Side-chain changes in a minibinder against a Rhabditida DB domain protein

The starting design is an 81-residue minibinder that sets its first and third helices against a mostly helical site on the target, a Rhabditida protein containing a DB domain of unknown function. All structures and binding effects here come from computer models rather than measurement.

Target sequence: MIFFILSALVFTSYAQNEIDFDNPGNCGTAGSNWKPCIERKIADQVFGSCCERFVPPECRGLCIYETNAIEARVVLMHTIQPSRCRLYKYLPAVVHCAAQTHDNTECCRANGIAQLGEQCLQMCQPQANPRRFWGVKSLRKDMVVCLAKWDQIMQCHQSGLRARKVPRPTA

Starting binder sequence: DEDEDEDDEEEELEFIILIIKVFLKVDPKEAAKFNKGKKKKEKKRKKNGDGGSKEDYIIELMKILLKVLKKAKEEEKQEQQ

Folding the sequences together gives this model.
């Protein structure tokens, strides 16, 4: 009855205020043109730490937010040869670490990733389990075209990173 | 259990070939130059090199792609000047 409506309003306001503290508006949004909130150096450390747990050593060269189109292709090629990473097996784990639990589909749509194929938006979404990618034991062949814009996918994932609420901003 | 997936060497090679084709297609300016001459070379090699290794073919394609990317990187550097 009436007390349900009041409870819903209070929870909604509380959740919005908490979200606003985590989203400064000057970065990581459409209005900021997806400017990263976290600088590349720190972002790469977070990405790499996740990859040490879930990605084999020969594939870890991919665990950087490379946003230059030419350099991204160089990194991908070096991971295949000479590092001999089995990309079809481990790329889902790399994407899991890149996303850091954030859904970056909005950024990827704005940057035209869906034009490569709607399935490519799956690379912009958080993976459910880094050790098991439900529905995919390995990367599907129809996802290969999405690597053409690996740099833009990484840019969107970097733009989705947020500072933690507790450990460092209070210092 | 996981050993059943280790017979995927043919799939891995097909996957790598597909990746190289995607990278060549995405850079149409440079890919058009190489694809034109490459089409003729691939047809000749297919007829003459029946005993060739698929791995050698992939390595050669990667060398070509690396040259294309190095050239694009040099052009980007000149534009920043």

Along the binder's first helix, Phe15, Leu18, Ile19, Val22 and Phe23 cover a largely nonpolar target surface that includes Ile80, Leu87, Val144 and Leu147. Along its third helix, Met62, Leu65 and Leu66 gather around target Met77. Salt bridges join binder Glu14 to target Lys141 and binder Lys73 to target Glu71. Each mutant is built from, and compared with, the reference: the best design so far. All changes are in the binder.

1. Phe15 to Leu and Leu18 to Trp. This variant's predicted affinity for the target decreases. In the reference, Phe15 rests against target Leu87, Tyr88, Leu139 and Val144, and Leu18 against target Lys141 and Val144. The mutant cannot be placed reliably. Leucine may underfill the first site, or tryptophan may crowd the second.

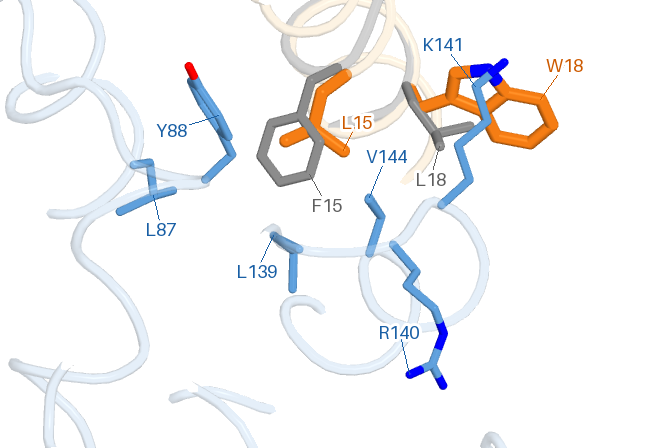
Phe15 to Leu and Leu18 to Trp near target Tyr88, Lys141 and Val144, with old side chains gray, new ones orange and target residues blue. Only one of the repeated predictions is pictured each time, with dashes for its possible hydrogen bonds; the description keeps to bonds found in a majority of the models.

2. Ile64 to Ala. Following this change, the binder is expected to bind about as tightly as the reference. Position 64 is in the third helix, but neither side chain keeps a lasting contact with the target, so trimming it seems to cost the interface little.

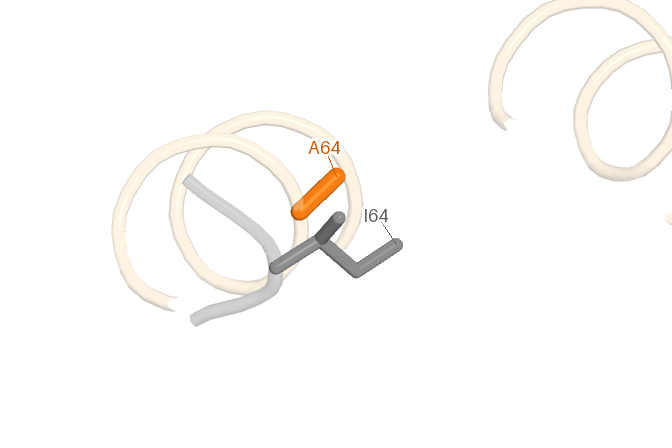
Ile64 to Ala, with no target residue near enough to draw.

3. Glu6 to Gln. In the model, this form grips the target about as tightly. The change removes a negative charge from the loop before the first helix, where neither residue has a regular partner on the target.

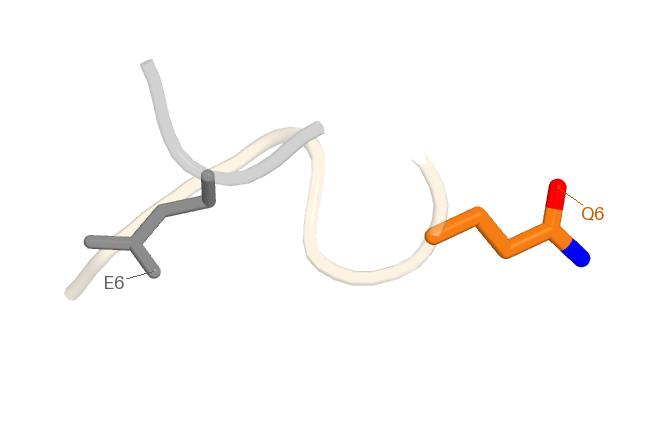
Glu6 to Gln, with the old binder laid onto the new pose and no target residue within drawing range.

4. Asp5 to Leu. The predicted call is no real difference. Leucine, like aspartate, finds no consistent target contact from this loop. A hydrophobic side chain generally helps only where it has a surface to bury itself against.

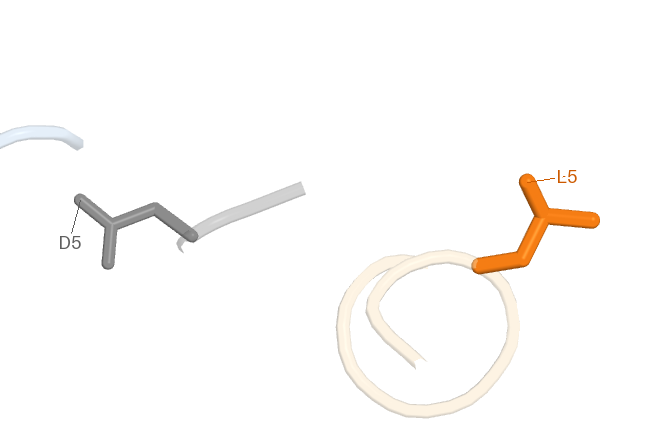
Asp5 to Leu, with the old binder overlaid on the new pose and no target residue close enough to show.

5. Glu12 to Asp and Leu69 to Arg. The computed affinity falls. Glu12 normally lies against target Tyr88, and Leu69 against target Ile70, Arg73 and Val74. The mutant's position is uncertain. Arginine would bring positive charge to a mostly greasy patch beside the target's own arginine, although the shorter reach of Asp12 could also matter.

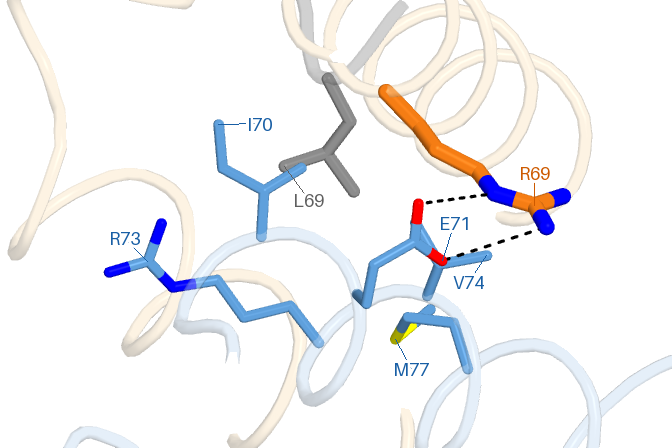
Leu69 to Arg among target Ile70, Arg73 and Val74.

6. Phe15 to Leu and Glu76 to Pro. With these changes, the binder is predicted to bind less tightly. No dependable pose emerges. The mutant gives up both the aromatic ring beside target Leu87 and Tyr88 and the carboxylate that hydrogen-bonds to target Asn68. Proline also tends to disrupt helices, so either change could be responsible.

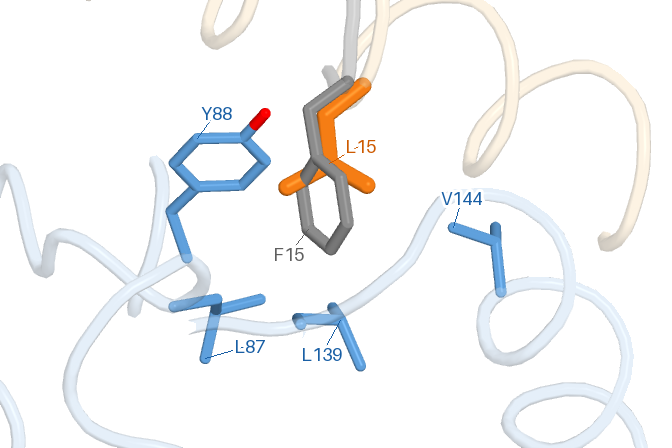
Phe15 to Leu beside target Leu87, Tyr88, Leu139 and Val144.

7. Leu18 to Phe and Lys73 to Arg. This form has a looser modelled grip on the target. Arginine keeps the charge that pairs with target Glu71, while phenylalanine puts a rigid ring where leucine meets target Lys141 and Val144. The ring may fit poorly, but the binding mode is unresolved and the two effects cannot be separated here.

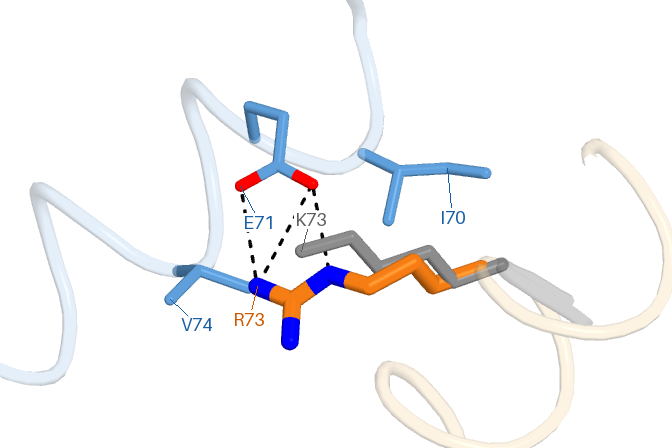
Lys73 to Arg near target Ile70, Glu71 and Val74.

8. Asp5 to Gly, Leu18 to Tyr and Leu65 to Phe. The predicted call is worse. Asp5 has no regular target partner, but the other changes enlarge leucines at the interface, Leu18 by target Lys141 and Val144 and Leu65 by target Met77. The model offers no trustworthy placement. Every aromatic at position 18 has now accompanied a decline, though never as the sole change.

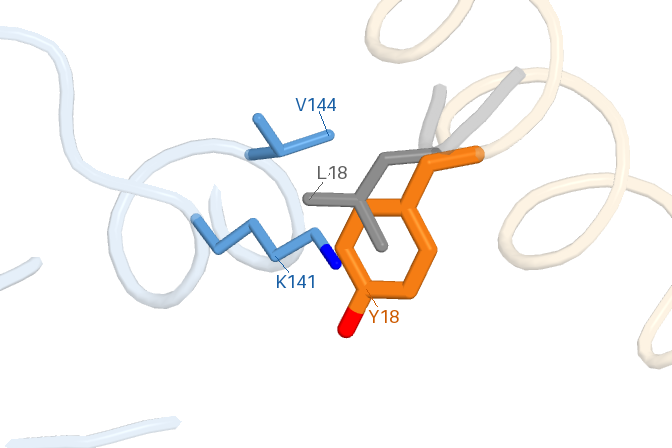
Leu18 to Tyr beside target Lys141 and Val144.

9. Leu18 to Thr. The variant's expected affinity decreases. Its docking is uncertain too, but this time a single change is responsible. Threonine is shorter and more polar than leucine, and probably gives poorer cover to target Val144 and the hydrocarbon stem of target Lys141.

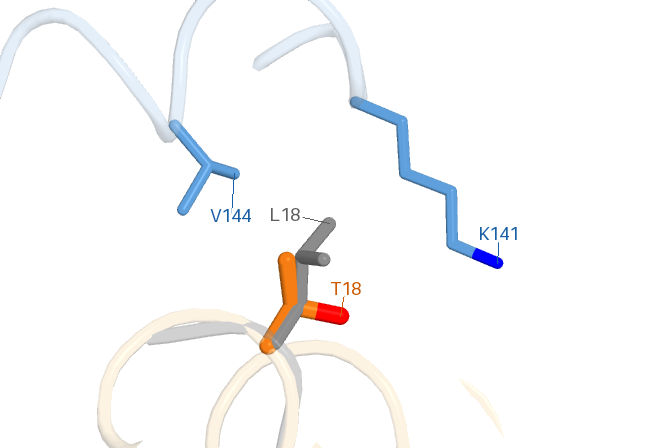
Leu18 to Thr next to target Lys141 and Val144.

10. Asp5 to Arg and Leu66 to Gly. After these changes, the binder should bind about as tightly as the reference, according to the model. Arg5 stays free of lasting target contacts, and Gly66 only grazes target Met77, which Leu66 leans against. That leucine appears to contribute little, perhaps because binder Met62 and Leu65 also cover the methionine.

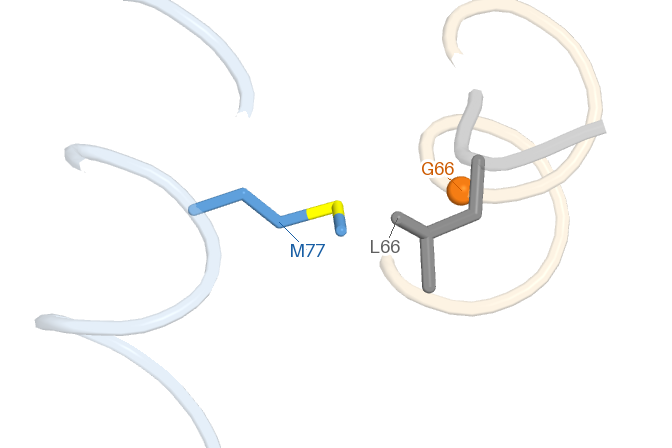
Leu66 to Gly beside target Met77.

11. Glu12 to Phe and Leu66 to Ile. This form is predicted to grip the target far more tightly. Position 12, in the first helix, trades a glutamate against target Tyr88 for an aromatic ring against target Ile80. In the third helix, Ile66 retains target Met77 and also reaches target His78. Both changes plausibly bury more nonpolar surface, and neither is tested alone. Both carry forward in the new reference.

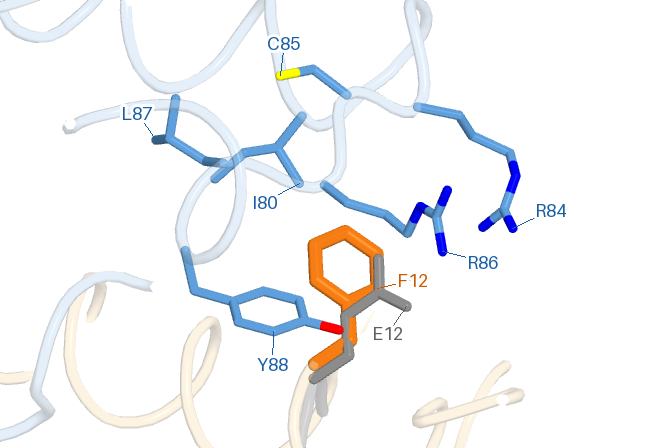
Glu12 to Phe near target Ile80, Arg84, Arg86 and Tyr88.

12. Lys73 to Glu. The computed call is far worse. Binder Lys73 lies along target Glu71 and forms a salt bridge with it. Reversing the charge would set acid against acid, and that repulsion is a likely reason why the mutant has no credible pose.

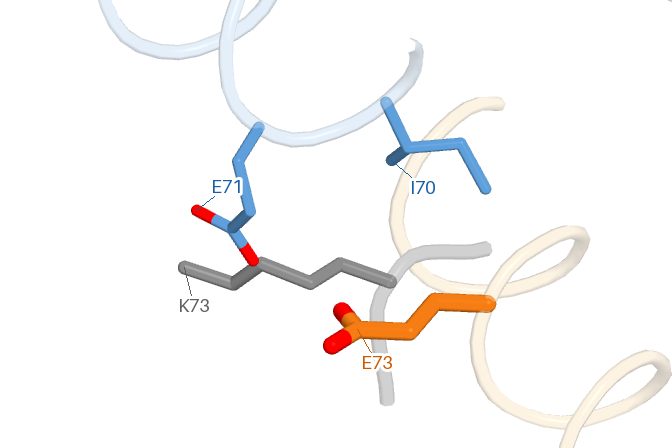
Lys73 to Glu by target Ile70 and Glu71.

13. Glu6 to Gln and Phe23 to Gln. The predicted affinity drops sharply. Phe23 nestles among target Arg73, Leu76, Met77, Leu147 and Ala148, whereas Gln23 makes hydrogen bonds to target Arg73 and the backbone of target Leu147. Elsewhere, binder Glu9 gains salt bridges to target Arg84 and Arg86, but binder Met62 loses target Ile80 and Gln81. Since Glu6 to Gln alone made little difference in mutant 3, the lost ring is the probable cause. The new polar bonds apparently cannot replace a filled hydrophobic pocket.

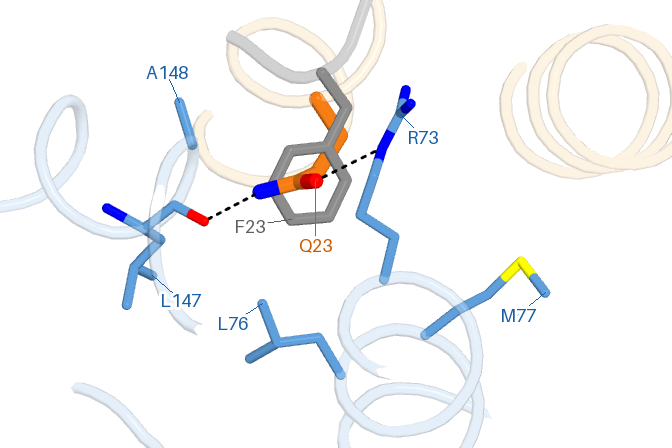
Phe23 to Gln among target Arg73, Leu76, Met77, Leu147 and Ala148.

14. Lys73 to Arg. Following this change, the binder is expected to bind more tightly, and the mutant becomes the reference. Like lysine, the binder's new Arg73 lies along target Glu71 and forms a salt bridge, so the contacts alone do not explain the gain. Its broad guanidinium group may pair better with the carboxylate. The result also points to Phe18 as the liability in mutant 7, although that was built on an earlier reference.

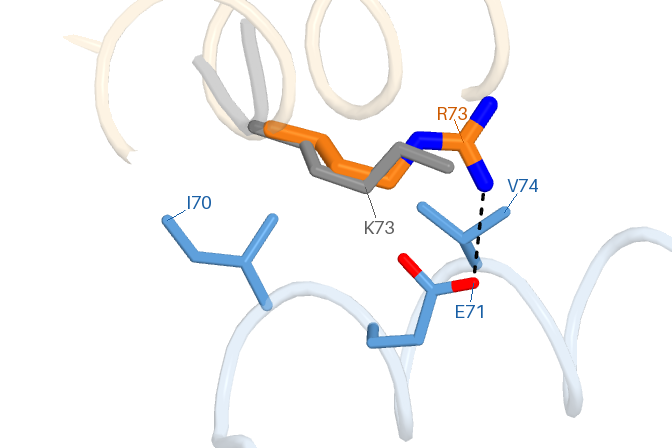
Lys73 to Arg alongside target Ile70, Glu71 and Val74.

15. Leu18 to Ile. The modelled grip of this form is about as tight, and Leu18 stays. Isoleucine meets the same target residues, Lys141 and Val144. As it shares threonine's branching near the backbone, size and hydrophobicity seem to matter more here than exact shape.

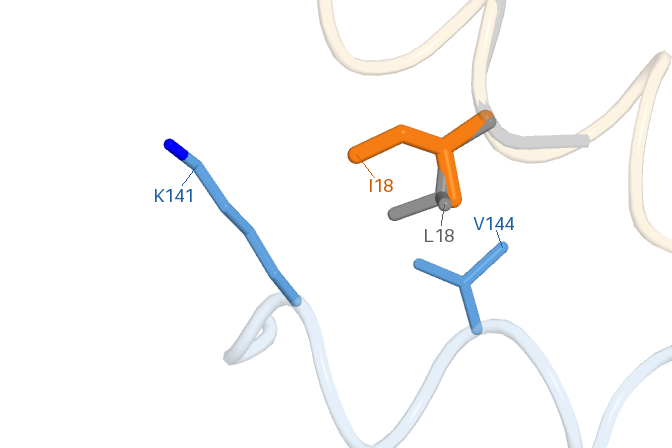
Leu18 to Ile against target Lys141 and Val144.

16. Phe15 to Tyr, Ile59 to Ser and Met62 to Val. The predicted call is better. Tyr15 keeps target Tyr88 and Val144, exchanges target Ile80, Leu87 and Leu147 for Lys141, and hydrogen-bonds to the backbone of target Leu139. Ser59 hydrogen-bonds to target Gln81, which Ile59 only brushes. The smaller Val62 retains target Met77 and Gln81 but no longer reaches Ile80. Elsewhere, binder Glu9 gains a salt bridge to target Arg86 as binder Asp8 loses touch with it, and binder Phe12 and Val26 pick up target Cys85 and Ala148, respectively. Adding hydrogen bonds while keeping an aromatic ring may explain the gain, but no change can be credited alone. All three enter the reference.

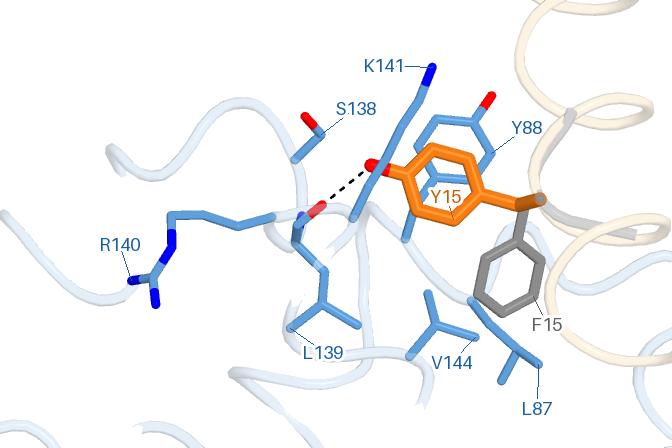
Phe15 to Tyr near target Tyr88, Leu139, Lys141 and Val144.

17. Leu18 to Pro and Lys70 to Asn. The computed affinity decreases greatly. Pro18 loses target Lys141 and scarcely reaches target Val144, while Asn70 lacks the lysine's hydrogen bond to target His78. The links from binder Glu9, Val26 and Ser59 to target Arg86, Ala148 and Gln81 also disappear. Proline may distort the first helix and spread the damage, though the loss of Lys70 could contribute.

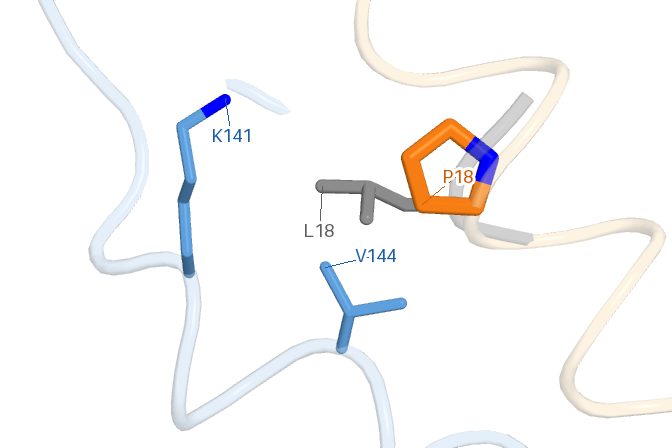
Leu18 to Pro by target Lys141 and Val144.

18. Glu9 to Asp. With this change, the binder is predicted to bind about as tightly, and Glu9 stays. Glutamate forms salt bridges with target Arg84 and Arg86, while the shorter aspartate keeps only Arg86. Binder Val26 also slips away from target Ala148. Neither lost contact appears essential.

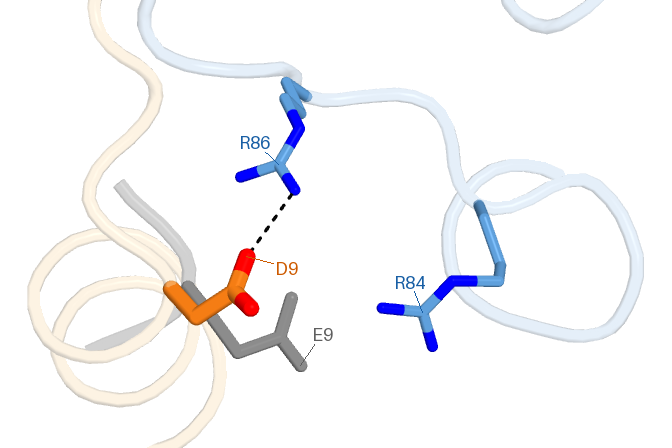
Glu9 to Asp near target Arg84 and Arg86.

The best design overall is mutant 16, which combines Glu12 to Phe, Phe15 to Tyr, Ile59 to Ser, Met62 to Val, Leu66 to Ile and Lys73 to Arg. It is predicted to bind far better than the starting design, and its interface is modelled with confidence.

Final binder sequence: DEDEDEDDEEEFLEYIILIIKVFLKVDPKEAAKFNKGKKKKEKKRKKNGDGGSKEDYISELVKILIKVLKKAREEEKQEQQ

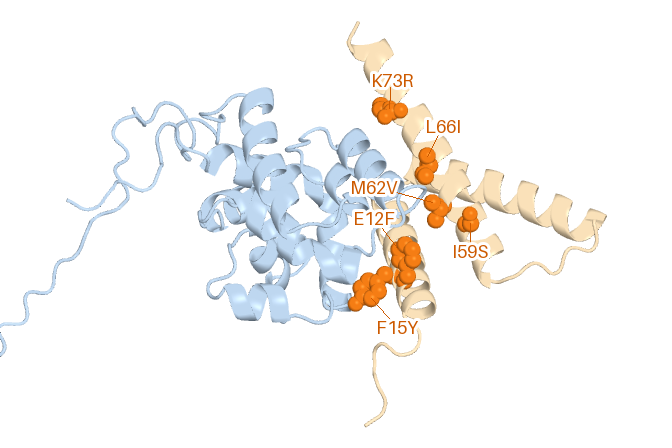
The final complex, with the target pale blue, the binder pale orange and side chains that differ from the start as orange spheres.

The predictions favor a hydrophobic center on the binder's first helix. Phe23 fills the pocket by target Leu76, Met77 and Leu147, and position 18 needs a medium-sized aliphatic side chain, leucine or isoleucine, over target Val144. Binder Ile16, Ile19 and Val22, never varied, complete this face. Aromatics at positions 12 and 15 flank target Tyr88 in the final model, though each arrives alongside other changes. On the third helix, binder Val62, Leu65, Ile66 and Leu69 cover the surface around target Val74 and Met77.

Around that center, the predictions favor complementary polar groups. The clearest case is a positive charge at binder position 73, preferably arginine, facing target Glu71. Either acid serves at binder position 9 opposite target Arg86, and binder Tyr15, Ser59, Lys70 and Glu76 supply hydrogen bonds whose individual worth is untested. Binder positions 5, 6 and 64 tolerate the changes tried in mutants 2 to 4 without gain.

The models argue against an acid at binder position 73, glutamine at 23 and threonine at 18. Less certainly, because they appear only in combinations, it is also best to avoid aromatics at 18, leucine at 15, arginine at 69 and proline within either binding helix.